Side-chain replacements in a minibinder against a Campylobacter DsbA protein

The starting design is a minibinder of 69 residues, modelled with a long N-terminal loop and two helices lying against its target, a DsbA family protein from Campylobacter anatolicus. All structures and binding outcomes described here come from prediction, and none has been measured.

Target sequence: MKIPFFTKTFKALLISTLISTSAFSFTQGVDYDILPTRIDVPTPSLTKVFNYSCVYCYRFDKSVTQKLMSKLEGVKFIPMHLDSKGKFGETTSKILASMLALDEKNGIDVFNDKSKFKQAKFTIYKSTHDKKEELSKDAFIAMALKAAKISQSEYEDALNLPRTQQILSEWANAYDIAKIQGIPAFVVNGKYIININTPQLSIDSMAELVKFLLER

Starting binder sequence: MELRISDLLPGRIDENFLDPEAMVAHGLRMVERAKGRWSREDRRRWLRNNVPKDHPERPAFRRLLFGPR

Predicted structure:
Amino acid sequence: MKIPFFTKTFKALLISTLISTSAFSFTQGVDYDILPTRIDVPTPSLTKVFNYSCVYCYRFDKSVTQKLMSKLEGVKFIPMHLDSKGKFGETTSKILASMLALDEKNGIDVFNDKSKFKQAKFTIYKSTHDKKEELSKDAFIAMALKAAKISQSEYEDALNLPRTQQILSEWANAYDIAKIQGIPAFVVNGKYIININTPQLSIDSMAELVKFLLER
Amino acid sequence: MELRISDLLPGRIDENFLDPEAMVAHGLRMVERAKGRWSREDRRRWLRNNVPKDHPERPAFRRLLFGPR
């Protein structure tokens, strides 16, 4: 009685490990440039030059800015409002600088829902771009103050804070930055401007570009 | 995958609020430096997103991206 031997073919299982590496290569003059004049801001930092009447600035603040900053450790976010665009450009700078100074005094991050800066900024954005409201200057101010939950007198006091005036002075740099590529503009350590219109840029690759520039 | 940042900026060359001629000059220099790193599809995408169809400088951008016609 012969027992049949079954030779099993041992097929070596080729484990194809698809090693997915995110390799980013960044080139000056393509992905970023050097500002003609370095601006005096804290480091490490990312500055966003924006304006309330800029629809692209609104889209970025809805979809990009907070997510980008969440991928960065130990990097100060510096909002910088351009006052020379839109009917209420200067008024918006005064409102937002005052709200930013109040948030700083109370230890409130600008991405927190309790931020007066955040609430005023997004109310202004929505009025301008979504509702397209035609407001008087006084009604525009009242709308922003209501969103920030402060009175007119509290706003007037905040506008006179030395810190508010320092922020407005820092925001004077916005015009020369905006002339380079328009807005929104992103500046690393007051030195490097990011080219945000390259075809393959994502939030992840933008975060890697910021990290790369911080080491420069 | 994350949002492509450039999809937020359609018609950016026409949206230069401060200096339209400087913005076009910047765009032409950037394209000349960058195009060798872009696929043909990315070049088409860039042109579509940044230069309106009837823009006076569109033939210059198209020539720079794709060569003479």

In the binder's loop, Ile5 rests against target Phe60, Val64 and Leu201, Leu9 lies against Tyr56, Phe60 and Ile196, and Arg12 hydrogen-bonds to the backbone of Gln181. The first helix passes target Gln181 and Val30, while the second meets Asn197, Pro199 and Gln200. Each design is compared with the parent sequence, meaning the best one up to that point.

Replacing Leu9 with Val and Ala34 with Arg may render the binder less potent than the parent sequence. No reliable pose emerges. Valine could fall short of target Tyr56 and Phe60, or arginine could crowd target Val30, but the two possibilities cannot be separated.

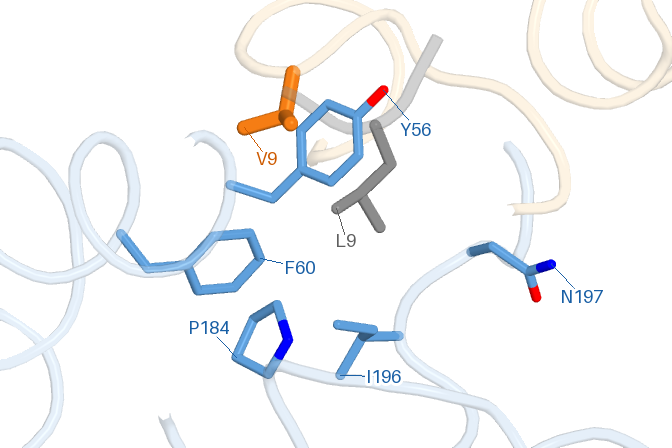
Leu9 to Val, laid onto the parent's pose near target Tyr56, Phe60 and Ile196, with the old side chain gray, the new one orange and target residues blue. Each close-up shows one of several predicted models, with close polar atoms joined by dashes; the text counts only contacts that most of the models share.

Leu9 to Trp alone can be thought of as neutral for predicted binding. The indole keeps leucine's contacts with target Tyr56, Phe60, Ile196 and Asn197 and also reaches Pro184. The site apparently accommodates a larger side chain without rewarding it.

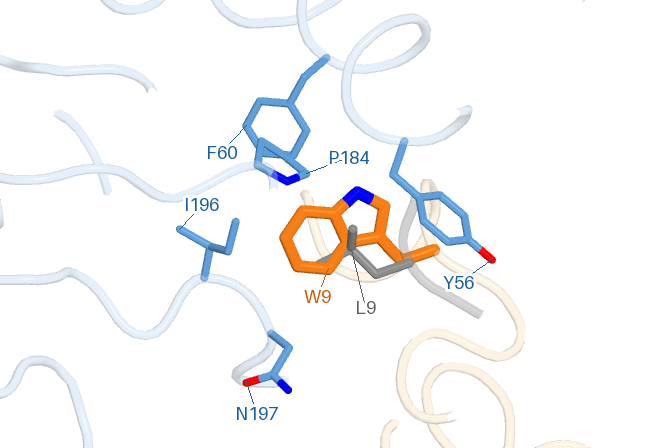
Leu9 to Trp, with target Tyr56, Phe60, Pro184, Ile196 and Asn197.

With Leu3 to Ile and Pro10 to Gly, modelled engagement of the target is essentially unchanged. Ile3 settles against target Ile203, which leucine only grazed. Gly10 retains proline's backbone hydrogen bond to target Tyr56, an interaction that needs no particular side chain.

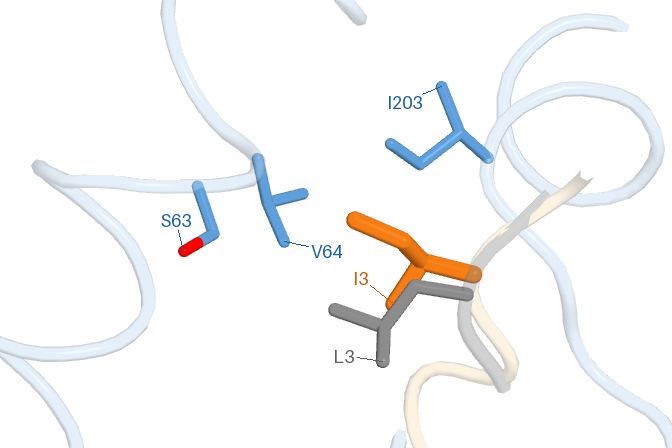
Leu3 to Ile, with target Ser63, Val64 and Ile203.

Introducing Glu15 to Ile and Met30 to Asn should make little difference to predicted binding. Position 15 loses its contact with target Tyr56, while Asn30, like methionine, only brushes target Gly29, Val30 and Asn195. Neither original side chain appears essential here.

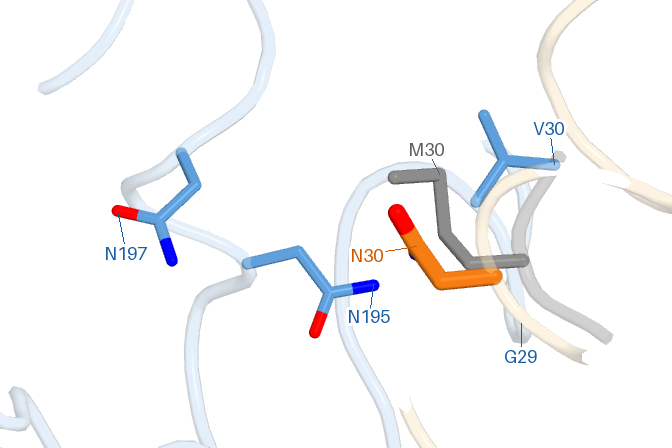
Met30 to Asn, with target Gly29, Val30, Asn195 and Asn197.

Arg12 to Asp is predicted to leave the binder about as potent as the parent sequence. Arginine's contacts with target Gln181 and Ile196 give way to a hydrogen bond from the residue's own backbone to Tyr56. Binder Asn16 gains a backbone pairing with target Ile183, which may compensate.

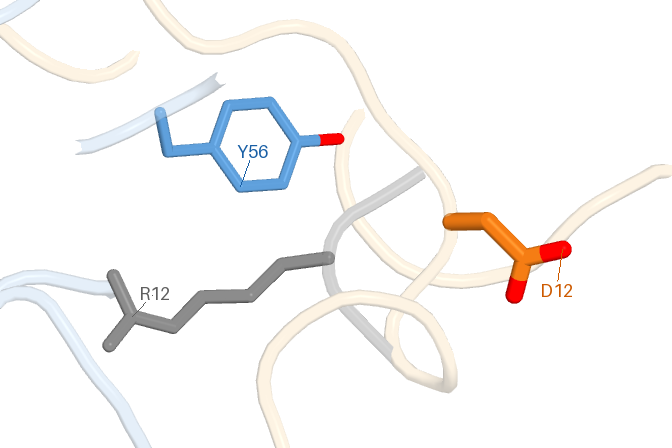
Arg12 to Asp beside target Tyr56, with the old binder laid onto the new pose.

Ile5 to Leu together with Leu9 to Gln counts as a predicted upgrade. Leu5 keeps isoleucine's packing and its backbone pairing with target Leu201, and extends to Met206. Gln9 still lies against target Tyr56 and Phe60 but now hydrogen-bonds to the Ile196 backbone, which a leucine side chain cannot do. Either fuller nonpolar packing or the new polar link could be responsible, and both replacements enter the parent sequence.

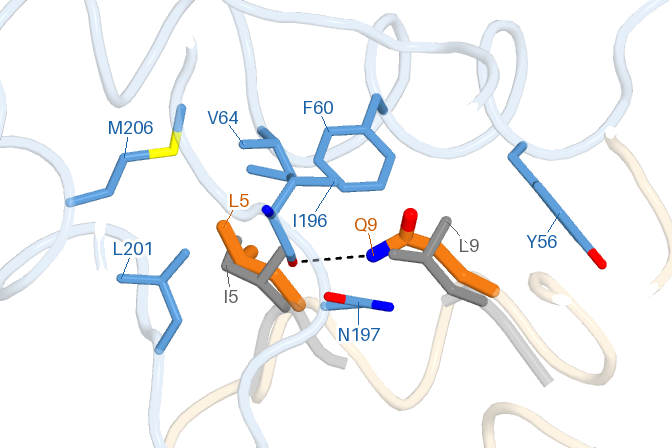
Ile5 to Leu and Leu9 to Gln, with target Tyr56, Phe60, Val64, Ile196, Leu201 and Met206.

With Asn50 to Gln, in the second helix, computed engagement intensifies greatly. Both amides touch and hydrogen-bond to target Asn197, so the contacts alone do not explain the gain. The extra methylene may let the amide reach its partner with better geometry. Gln50 is carried forward.

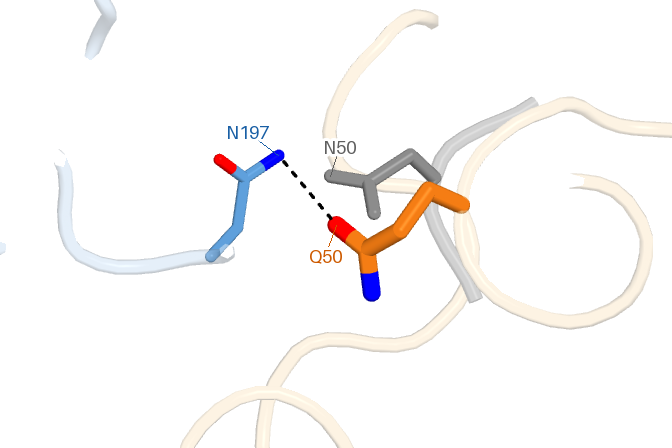
Asn50 to Gln, with target Asn197.

Adding Leu3 to Arg and Phe17 to Tyr is expected to make binding much weaker. Position 3 remains at the fringe of the interface. Tyr17 gives up phenylalanine's contact with target Leu82 and hydrogen-bonds to the backbone of Gly182 and Ile183, while binder Gln9 loses its bond to target Ile196. The hydroxyl may draw the loop out of place, although Arg3 could also contribute.

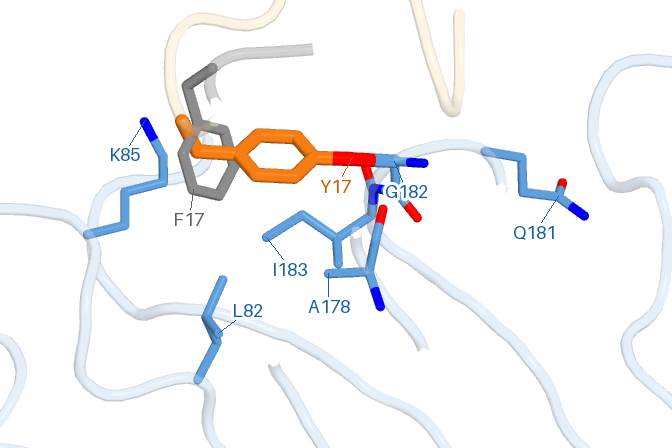
Phe17 to Tyr, with target Leu82, Lys85, Ala178, Gly182 and Ile183.

Glu2 to Arg may render the binder less potent in the model. Glutamate sits near the like-charged target Asp204, so a positive charge might seem suitable, yet arginine finds no stable partner and the hydrogen bond to Ser202 disappears. Binder Gln9 again loses its bond to target Ile196, suggesting that the disturbance spreads along the loop.

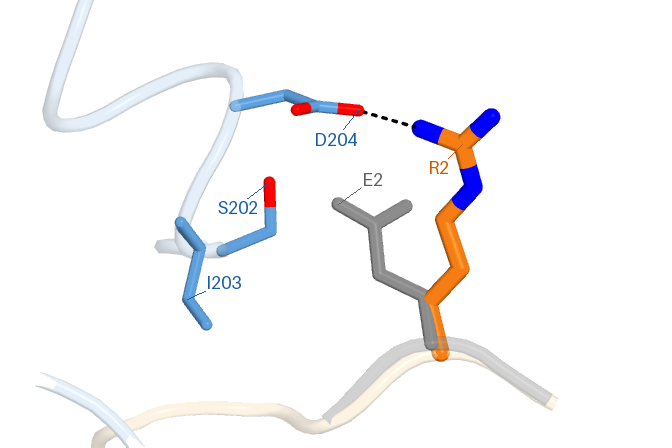
Glu2 to Arg, with target Ser202, Ile203 and Asp204.

Arg12 to Gly with Arg33 to Gly amounts to a large predicted downgrade. In this parent sequence, Arg12 is more extensively engaged than at the start, lying against target Tyr56, Ile183 and Asn197 and hydrogen-bonding to the backbone of Gln181, Gly182 and Pro184. Glycine keeps none of this. Position 33 loses only its contact with target Gly29, though glycine may also destabilize the first helix.

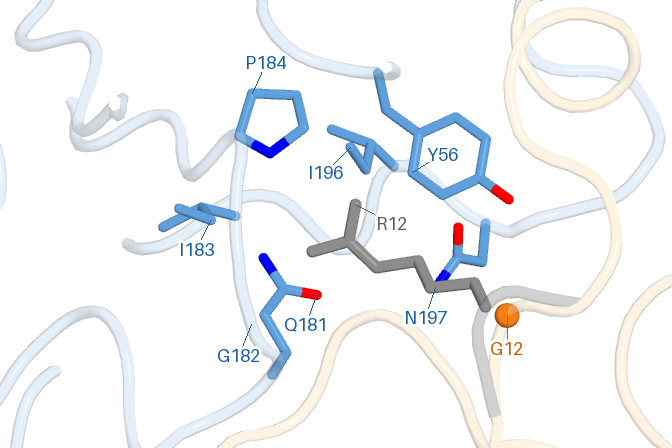
Arg12 to Gly, with target Tyr56, Gln181, Gly182, Ile183 and Pro184.

With Glu2 to Trp and Arg12 to Phe, predicted engagement wanes sharply. Trp2 lies against target Gln200 and Ser202 without glutamate's hydrogen bond, and Phe12 touches only Asn197. An aromatic ring cannot donate hydrogen bonds to backbone carbonyls as a guanidinium group does, which may account for part of the loss.

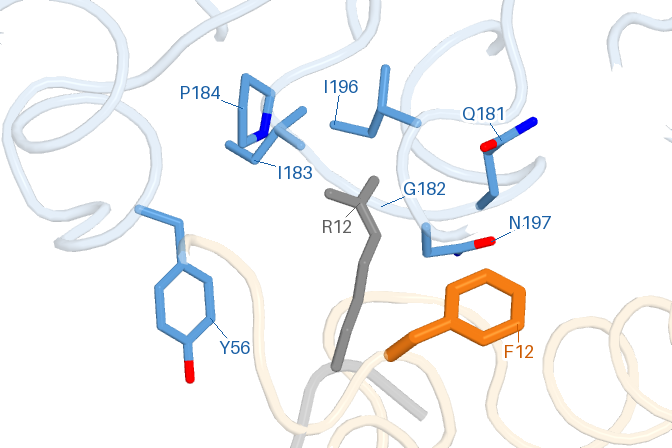
Arg12 to Phe, with target Gln181, Gly182, Pro184 and Asn197.

Introducing His26 to Ile should weaken modelled binding. From the first helix, histidine contacts target Ile180 and Gln181 and hydrogen-bonds to Asn195, whereas isoleucine keeps only Gln181. The imidazole probably suits this partly polar surface because it can both pack and form hydrogen bonds.

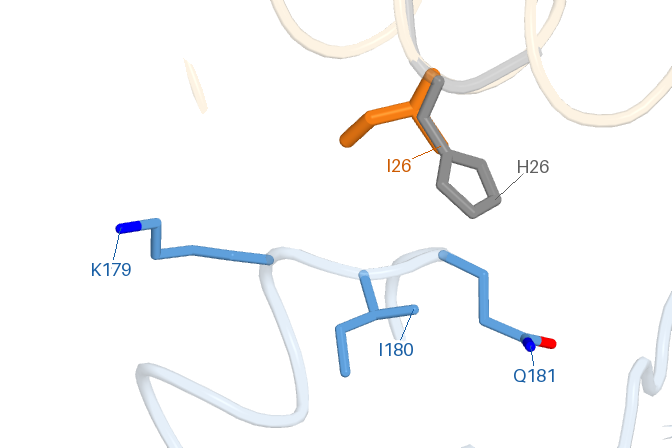
His26 to Ile near target Lys179, Ile180 and Gln181, with the old binder laid onto the new pose.

Leu5 to Gln is predicted to render the binder far less potent, and no trustworthy pose is obtained. Leucine sits among target Phe60, Val64, Leu201 and Met206. Burying an amide in this nonpolar pocket would cost its hydrogen bonds to water, plausibly loosening the loop's anchor.

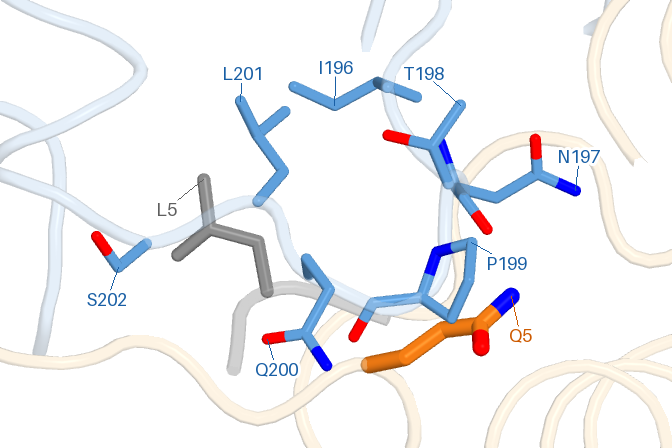
Leu5 to Gln, laid onto the parent's pose beside target Ile196 through Ser202.

Leu18 to Ile with Asp42 to Ser can be regarded as an upgrade to computed binding. Ile18 meets the same target residues as leucine, Tyr175, Ala178 and Lys179, and Ser42 keeps aspartate's hydrogen bond to Gln200 with less packing. Binder Asn16 and Asp19 gain contacts with target Lys179, so the branched isoleucine may seat this stretch of loop better, although its effect is not isolated. Both replacements join the parent sequence.

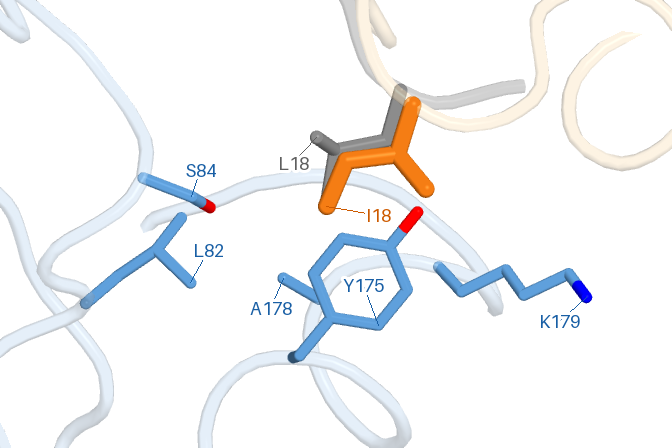
Leu18 to Ile, with target Tyr175, Ala178 and Lys179.

With Ser6 to Leu and Arg12 to Leu, modelled engagement falls steeply. Leu6 adds target Pro199 to serine's contact with Asn197, but Leu12 retains only Asn197 and loses arginine's hydrogen bonds to the target backbone. Those bonds are again the likelier cause, though Leu6 cannot be excluded.

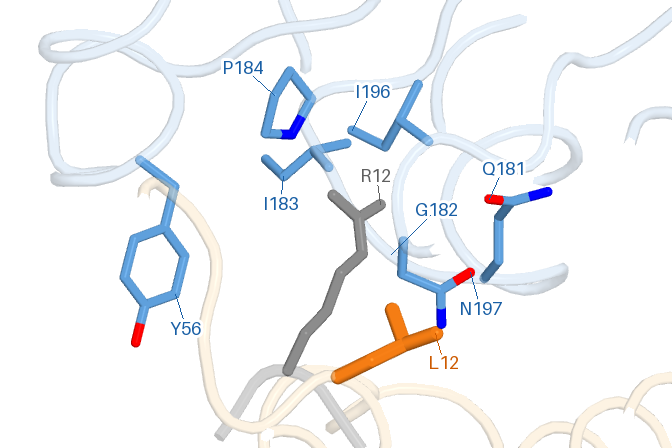
Arg12 to Leu, with target Gln181, Gly182, Pro184 and Asn197.

Adding Ser6 to Ala and Ser42 to Asp should leave predicted binding about the same. Alanine touches target Asn197 as serine does, and the restored Asp42 still hydrogen-bonds to Gln200. This hints that Ile18 supplied the earlier gain, unless Ala6 masks a cost of the reversion. The parent sequence is retained.

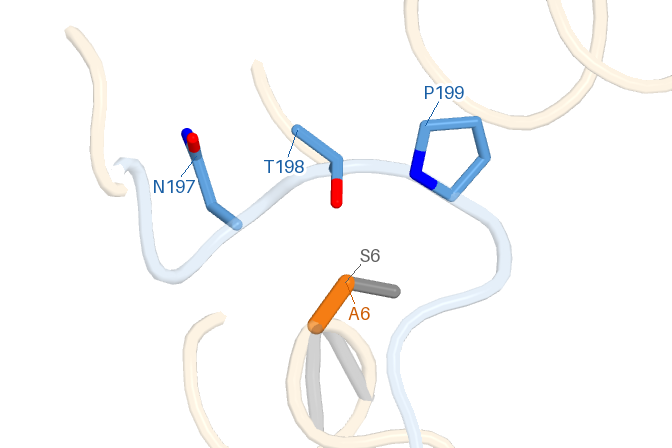
Ser6 to Ala, with target Asn197, Thr198 and Pro199.

The best design overall carries Ile5 to Leu, Leu9 to Gln, Leu18 to Ile, Asp42 to Ser and Asn50 to Gln. It has a confidently modelled interface and is predicted to bind far better than the starting design.

Final binder sequence: MELRLSDLQPGRIDENFIDPEAMVAHGLRMVERAKGRWSRESRRRWLRNQVPKDHPERPAFRRLLFGPR

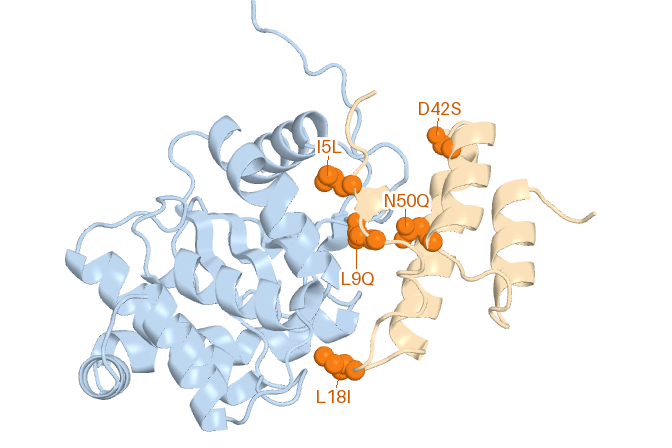
The final complex, with the target pale blue, the binder pale orange and side chains that differ from the start as orange spheres.

Against this target, the predictions favor a nonpolar anchor supported by well-placed hydrogen bonds. Binder position 5 calls for an aliphatic side chain such as leucine in the pocket of target Phe60, Val64, Leu201 and Met206. Glutamine is favored at position 50, facing target Asn197, and accompanies a gain at position 9, where it spans Tyr56, Phe60 and the Ile196 backbone. Histidine suits position 26, beside target Asn195, and glutamate suits position 2, beside Ser202. Arginine is the preferred choice at position 12 once it engages the backbone from target Gln181 to Pro184, although aspartate is tolerated in the starting design.

With less certainty, the predictions favor phenylalanine at binder position 17 and isoleucine at 18, and they allow small residues at 6 and either serine or aspartate at 42. They argue against a polar residue at position 5, a positive charge at 2, and exchanging the hydrogen-bonding side chains at 12 and 26 for nonpolar ones. Extra bulk alone, as with tryptophan at position 9, brings no predicted benefit.